# Minibinder variants against an archaeal Lrp/AsnC protein

The target is an Lrp/AsnC ligand binding domain-containing protein from a Candidatus Bathyarchaeota archaeon.

Target sequence: MTIAYILINVESGSEADVSRALRGISEVKEVYGLYGLYDLIAKIEVDSVSTVRDVVSSKMRALKGVRSTLTMIVVE

Starting binder: DEVKDIIAFAEALESIDVSKLKKSIEVDLDAKDVKGKFILKREDKNGIFSYKFELDIKNYGKIKSKGIKNEKELKKELKKLIKELRKIADQLQ

This is the structural model for those sequences.
Amino acid sequence: MTIAYILINVESGSEADVSRALRGISEVKEVYGLYGLYDLIAKIEVDSVSTVRDVVSSKMRALKGVRSTLTMIVVE
Amino acid sequence: DEVKDIIAFAEALESIDVSKLKKSIEVDLDAKDVKGKFILKREDKNGIFSYKFELDIKNYGKIKSKGIKNEKELKKELKKLIKELRKIADQLQ
Repeated sequence: MTIAYILINVESGSEADVSRALRGISEVKEVYGLYGLYDLIAKIEVDSVSTVRDVVSSKMRALKGVRSTLTMIVVE
Repeated sequence: DEVKDIIAFAEALESIDVSKLKKSIEVDLDAKDVKGKFILKREDKNGIFSYKFELDIKNYGKIKSKGIKNEKELKKELKKLIKELRKIADQLQ
């Protein structure tokens, strides 16, 4: 089992749209808004590290308004 | 902002609770002007645990640990690594 936490910075004014799009991704279990260094955090639970990387690169970073991601992947 | 992103990377590494490490932790930074990858693995050989980590920040180089024998030494080596990351951020300011 692989759990990942993705911290996401977005372009100014994009937080609501990005948050909504993230919640539409089937692998994403939770999305919260943050104050501080990052705007949003998403939680993913999947089978493998490669699936996390695919979701982040193809589904999250591809979203309009996503400026950067920091992904912590925990393999148990 | 490269500085902000590197500081966040350092903070993510600092948040790792090594006592809860089962197999591995990976931290990937993907930003416009900076990309980095950190991997920490726990290996079990005949009931003896060891740890290894690698940090690669594009344009700033790669650091690999030797085999690390216990949590106390791992925490020490991670603190050194995190300090180097914060140095990079300081030099960019």

All structures and binding effects described here are computed rather than measured.

## Binder helix 1 near target Y38

Benchmarked against the starting design, the D5H variant ranks higher for predicted binding. In binder helix 1, D5 only grazes target N9, Y38 and S68, and histidine remains in light contact with the latter two. Binder F9 also loses its packing against target L70, so the contacts do not explain the gain. D5H becomes the incumbent, the design on which further mutations are made.

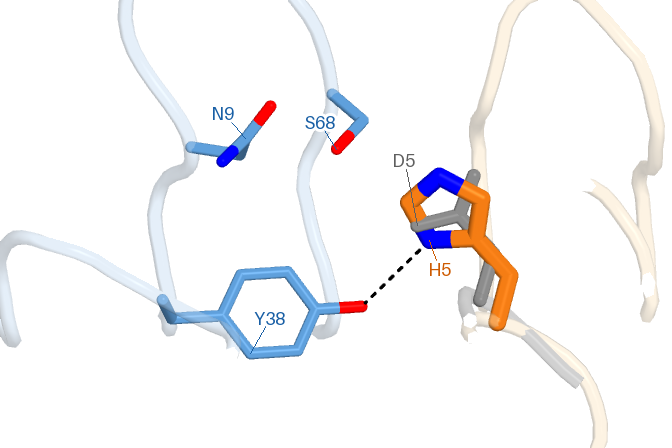
D5H near target N9, Y38 and S68, with the old side chain gray, the new one orange and target residues blue. Dashes in these pictures mark polar contacts in a single prediction; only those that persist from model to model count as bonds in the text.

## Binder strand 1 and its surroundings

For F9Y/D30Q/K37R, the predicted effect on binding is strongly unfavorable, and no reliable complex emerges. In the incumbent, D30 of strand 1 forms a salt bridge with target R61, which neutral glutamine cannot reproduce. Arginine at 37 keeps a positive charge where lysine lies near target R53, while binder F9 only brushes target L70. Losing the salt bridge is a plausible cause, but it is not tested alone.

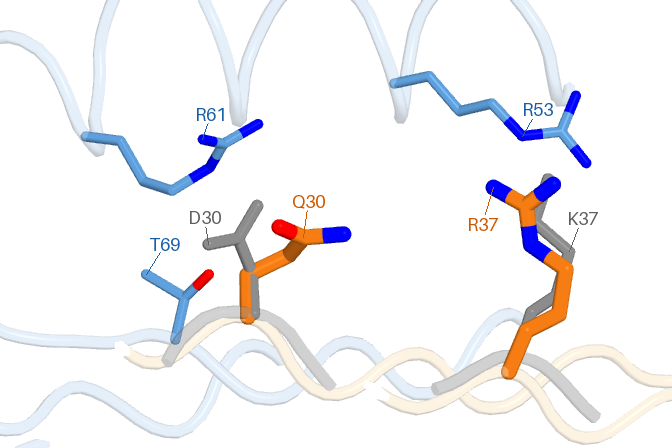
D30Q and K37R with target R53, R61 and T69.

With K22W/V27K/D30N, the binder is predicted to bind much less avidly, and its placement is uncertain. The mutations replace a loop lysine resting on target E76, a valine packed against target M72 and the aspartate paired with target R61. Both a charge beside the nonpolar methionine and the loss of the ion pair could contribute.

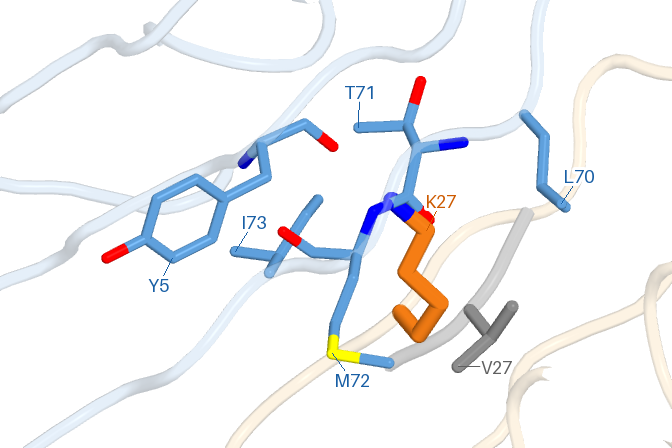
V27K, laid onto the earlier design's pose, with target Y5, L70, T71, M72 and I73.

Against the incumbent, I16V/I25M/E26W ranks far lower for predicted binding and yields no dependable pose. Binder I16 lies at the fringe of target M72, and I25 packs against target V74. Binder E26 forms a salt bridge with target R53 and lies against I73. Tryptophan removes that charge and adds bulk, although its share of the loss is unresolved.

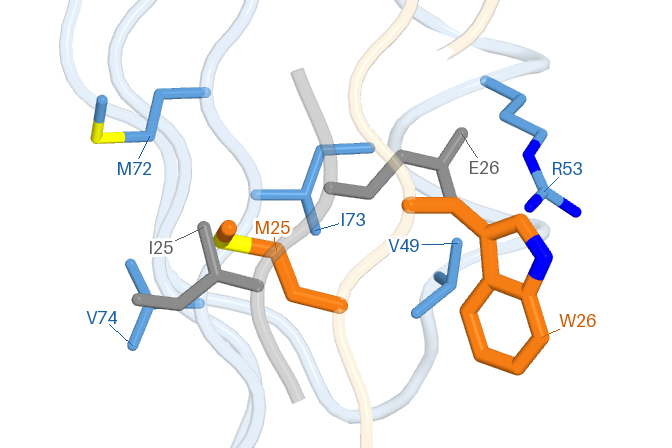
E26W and I25M, laid onto the earlier design's pose, with target V49, R53, M72, I73 and V74.

I25F alone is strongly unfavorable in the prediction. Phenylalanine keeps the contact with target V74 and reaches M72, against which binder A12 now packs too. The added contacts do not account for the decline. One possibility is that branched isoleucine suits the strand and the available space better than an aromatic ring.

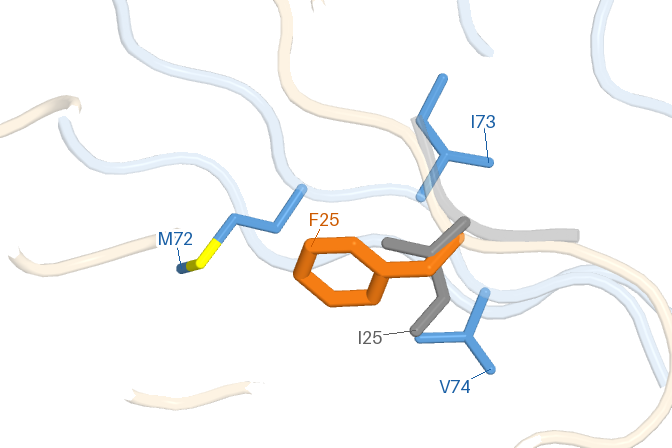
I25F with target M72, I73 and V74.

With E26K/V27L/A31P, modelled binding is far weaker, and the binder has no well-defined position. Lysine puts a positive charge where E26 pairs with target R53, and leucine reshapes the side chain that meets target M72. Proline, at a site skimming target S68, removes a backbone NH from strand 1. Any of these could disturb the pairing of binder and target strands.

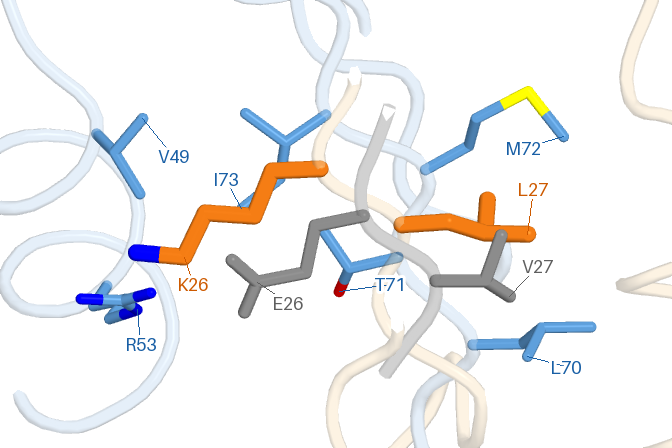
E26K and V27L, laid onto the earlier design's pose, with target V49, R53, L70, T71, M72 and I73.

Compared with the incumbent, A31N ranks far lower for computed binding, with no trustworthy complex. The original alanine has only marginal contact with target S68, which leaves the size of the effect unexplained. This end of strand 1 may have little tolerance for a larger, polar side chain.

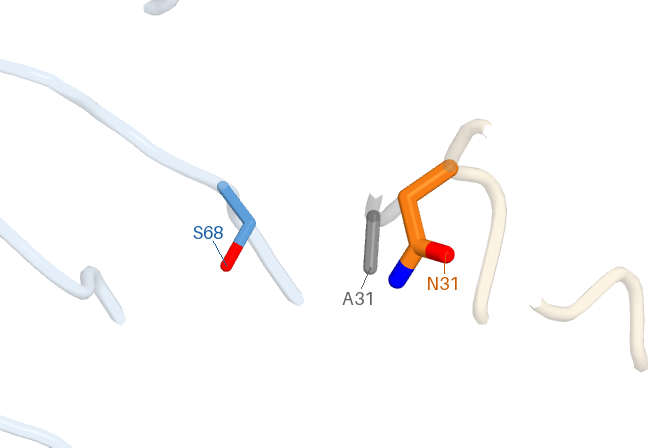
A31N beside target S68.

The predicted effect of I25A/E26N/V27L is strongly unfavorable, and the binding mode is unresolved. Alanine shortens the side chain facing target V74, asparagine removes the charge paired with target R53, and leucine alters the fit against target M72. Changing these consecutive strand residues probably weakens packing and charge pairing together.

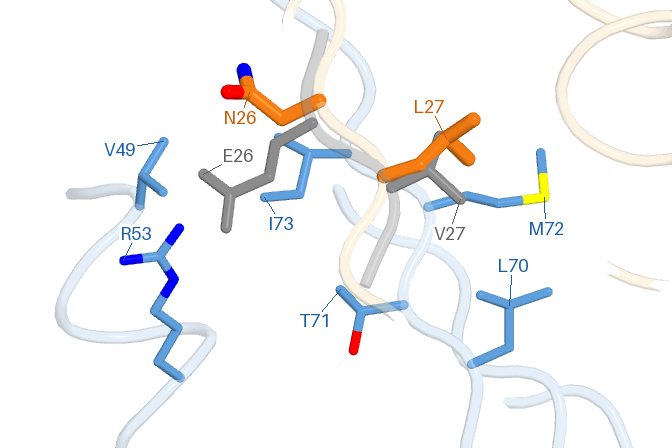
E26N and V27L with target V49, R53, L70, T71, M72 and I73.

With F9M/E26L/D28N, the binder is expected to bind far less avidly, and it cannot be placed reliably. Binder F9 is peripheral to target L70, and D28 hydrogen-bonds to target T71 through its backbone, which asparagine could in principle also do. Leucine at 26 cannot form the salt bridge with target R53, a possible cause shared with the earlier E26 variants.

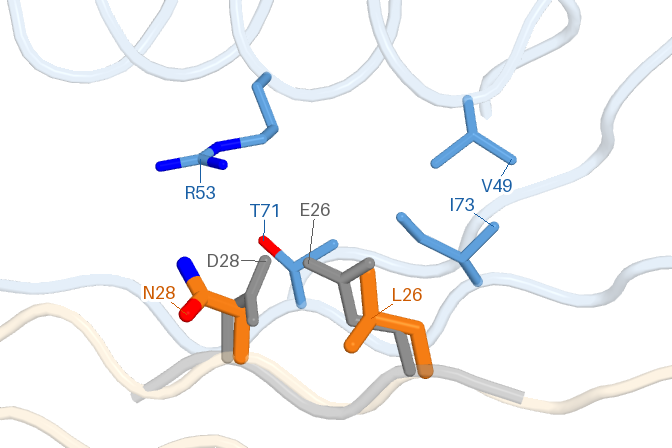
E26L and D28N with target V49, R53, T71 and I73.

## Interface margins and the strand near target V75

Benchmarked against the incumbent, H5N/K32I/K37Y ranks far lower for predicted binding and lacks a credible pose. In the incumbent, H5 grazes target Y38 and S68, and loop residue K32 grazes target R67. Removing the positive charge of binder K37 near target R53 might be expected to help, but any benefit is hidden in this combination. These light contacts offer no clear explanation.

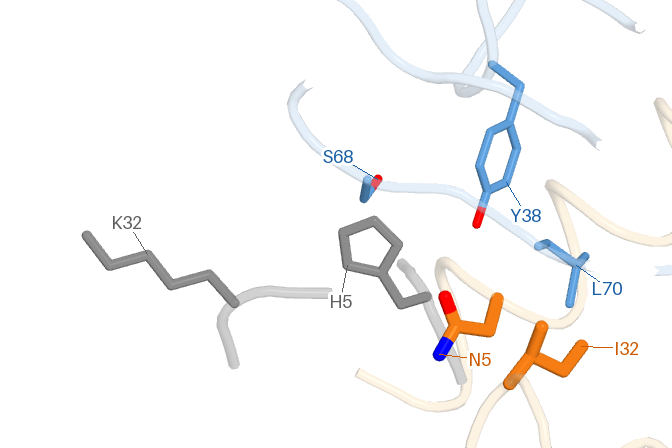
H5N and K32I with target Y38, S68 and L70.

I16W is strongly unfavorable for modelled binding, leaving the complex ill-defined. The loop isoleucine makes only slight contact with target M72. A bulky indole may crowd that region or disturb the binder's own packing, though neither can be confirmed without a reliable structure.

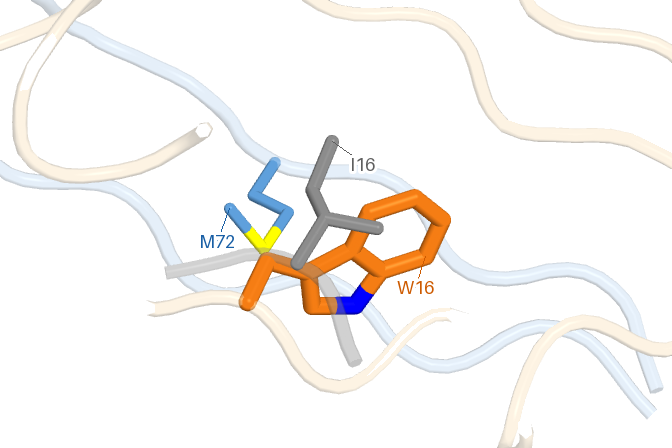
I16W, laid onto the earlier design's pose, beside target M72.

With K23D/V27P/D28S, predicted binding is much less avid, and no convincing pose is found. Aspartate reverses the charge of K23, which lies against target V75 and the acidic E76. Proline replaces the valine on target M72, next to position 28 and its backbone hydrogen bond to target T71. Charge repulsion and a distorted strand are both plausible causes.

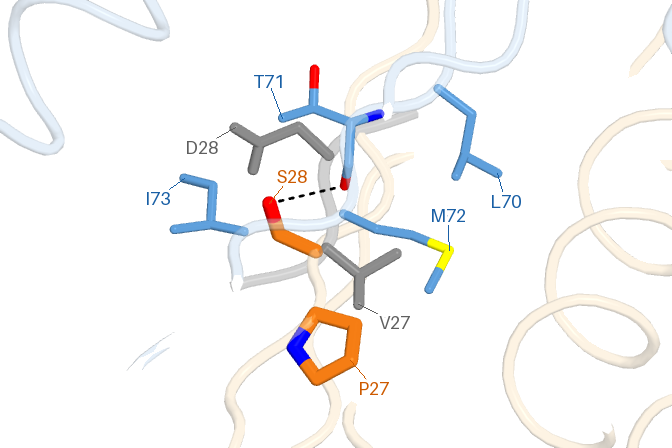
D28S and V27P with target L70, T71, M72 and I73.

Relative to the incumbent, K4L/E11D/I16M ranks far lower for computed binding. Leucine in helix 1 packs more fully against target L37 than lysine does, position 11 has no persistent target contact, and M16 still only skims target M72. Elsewhere, binder K22 and I25 lose their packing on target E76 and V74, and binder K23 loses its backbone hydrogen bond to target V75. This end of the strand pairing appears to loosen, though no single mutation can be blamed.

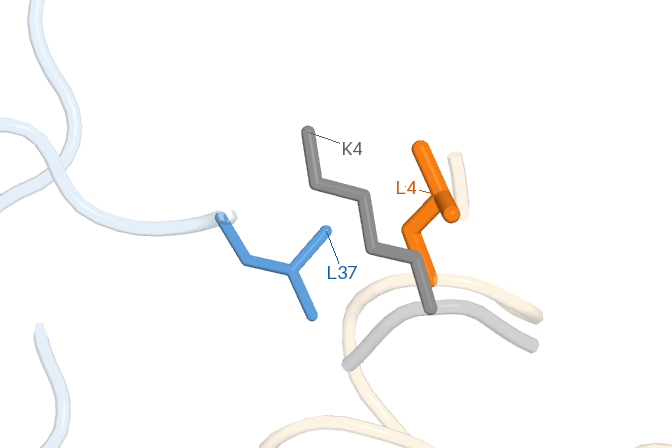
K4L beside target L37.

S24A/Y60K/S65A has a favorable predicted effect. Alanine preserves the backbone hydrogen bond from position 24 to target V75 and adds packing against that valine, a suitable partner for a methyl group. Positions 60 and 65, in binder strand 4, make no lasting target contact before or after, and binder I25 loses its packing on target V74. The new V75 contact may help, but it is not isolated. All three mutations enter the incumbent.

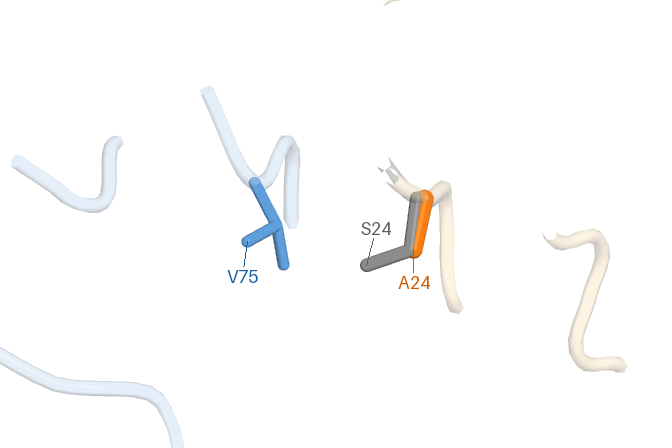
S24A beside target V75.

## Target R61 and positions outside the interface

With K4N/D28E/D30I, the binder is predicted to bind much less avidly. In the current incumbent, both D28 and D30 form salt bridges with target R61. The variant loses both, even though glutamate keeps the charge at 28, while the backbone hydrogen bonds to target T71 and T69 persist. Binder N4 gains packing on target L37, and binder E26 loses it on target I73. The result suggests that backbone pairing is insufficient without well-placed acidic groups.

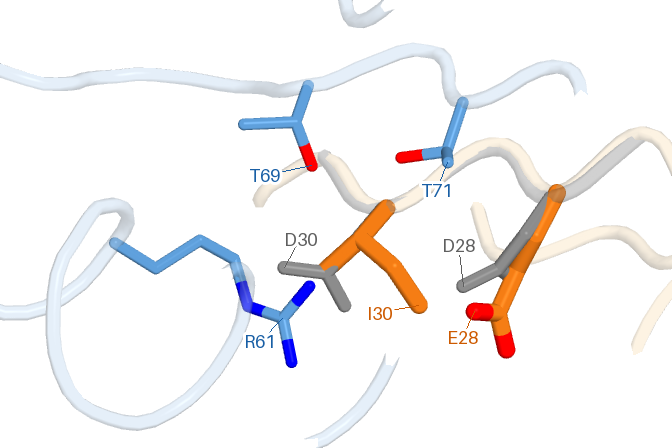
D30I and D28E with target R61, T69 and T71.

Benchmarked against the incumbent, S19D/I57V/L74I ranks higher for predicted binding. These sites lie in a binder loop, strand 3 and helix 2, and none contacts the target consistently in either design. Binder I25 regains its packing on target V74, so the benefit may be indirect, through small adjustments of the fold. The three mutations are carried forward together.

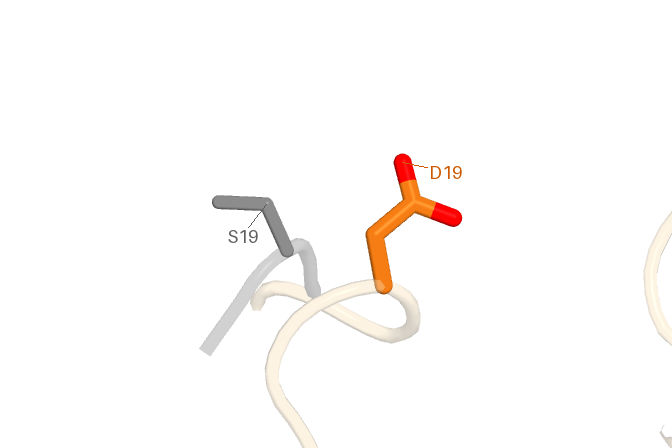
S19D, with no target residue close enough to be drawn.

## Binder position 8 and accompanying strand sites

A8N/I25W/D30L is strongly unfavorable in the prediction and gives no reliable docking. Asparagine replaces the helix 1 alanine packed against target Y38, tryptophan enlarges the residue on target V74, and leucine removes the charge at 30 that pairs with target R61. The outcome is consistent with I25F and the other D30 variants, without separating the causes.

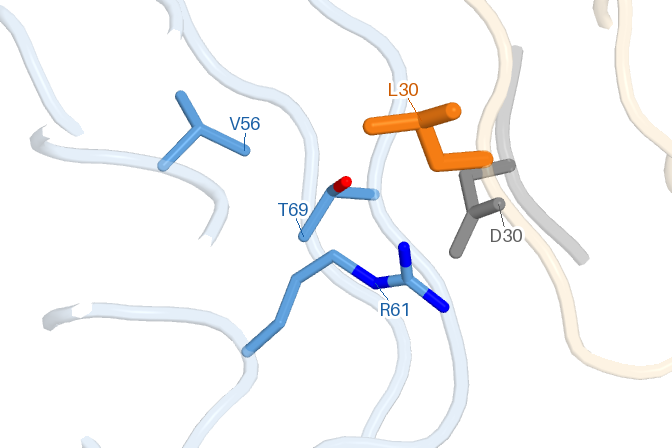
D30L with target V56, R61 and T69.

With A8I/F9W/E26K, modelled binding is far weaker, and the pose is again uncertain. Both helix 1 mutations add bulk, at sites facing target Y38 and L70. Lysine at 26 once more replaces the partner of target R53 with a like charge. Crowding and repulsion could each contribute.

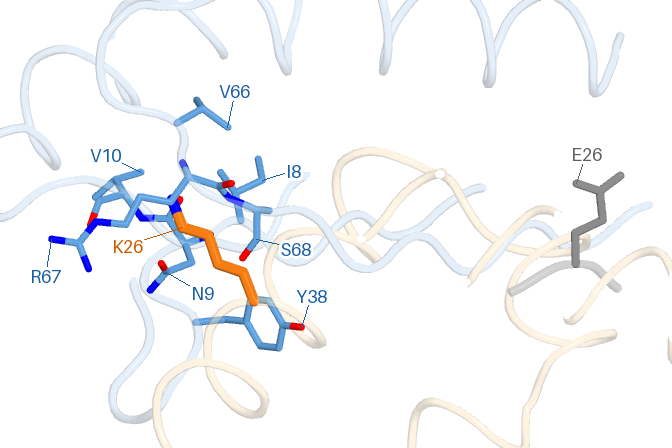
E26K, laid onto the earlier design's pose, with target I8, N9, V10, Y38, V66, R67 and S68.

Against the incumbent, A8D ranks lower for predicted binding. Aspartate keeps the packing on target Y38 and adds a hydrogen bond to it, but binder H5 loses its packing on target L37. The new bond may not repay the cost of fitting a larger, charged group against this largely nonpolar patch. The incumbent keeps alanine.

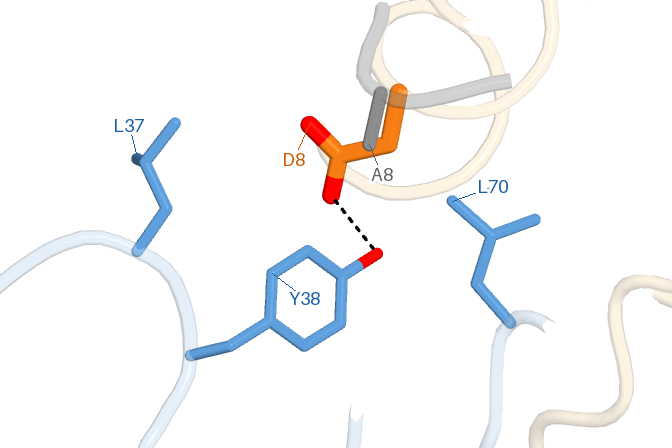
A8D with target L37, Y38 and L70.

## The interface as a whole

The best design carries D5H/S19D/S24A/I57V/Y60K/S65A/L74I. It ranks far above the starting design for predicted binding, and its interface is modelled with confidence.

Final binder: DEVKHIIAFAEALESIDVDKLKKAIEVDLDAKDVKGKFILKREDKNGIFSYKFELDVKNKGKIKAKGIKNEKEIKKELKKLIKELRKIADQLQ

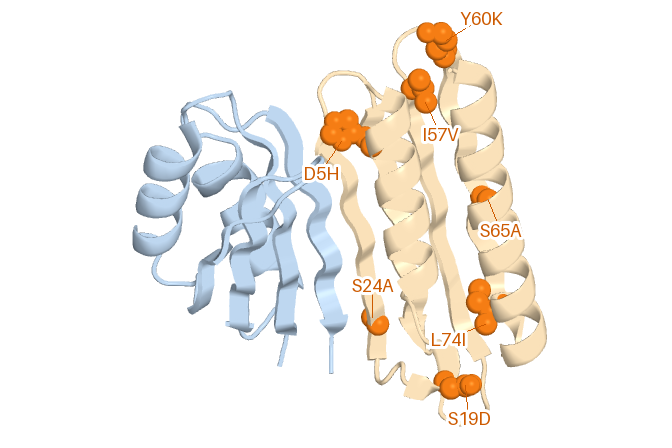
The final complex, with the target pale blue, the binder pale orange and side chains that differ from the start as orange spheres.

The predictions favor a binder strand that pairs with the target's strand, with backbone hydrogen bonds from K23 and A24 to target V75, E26 to target I73, D28 to target T71 and D30 to target T69. Its acidic side chains meet the target's arginines: glutamate at 26 for R53, and aspartates at 28 and 30 for R61. Every variant altering these acids fares much worse, although each also contains other mutations.

Nonpolar contacts favor aliphatic side chains, with binder A24, I25, V27 and L29 against target V75, V74, M72 and L70, respectively. Binder K22 and K23 lie against the acidic target E76. In helix 1, K4 and H5 rest on target L37, H5 hydrogen-bonds to target Y38, and the small A8 and A12 fit against target Y38 and M72.

Single mutations argue against tryptophan at binder position 16, phenylalanine at 25, asparagine at 31 and aspartate at 8. Combined mutations suggest, less firmly, avoiding proline in strand 1 and positive charge opposite target R53. Overall, the predictions favor an intact strand with well-placed acids and compact nonpolar side chains over added bulk.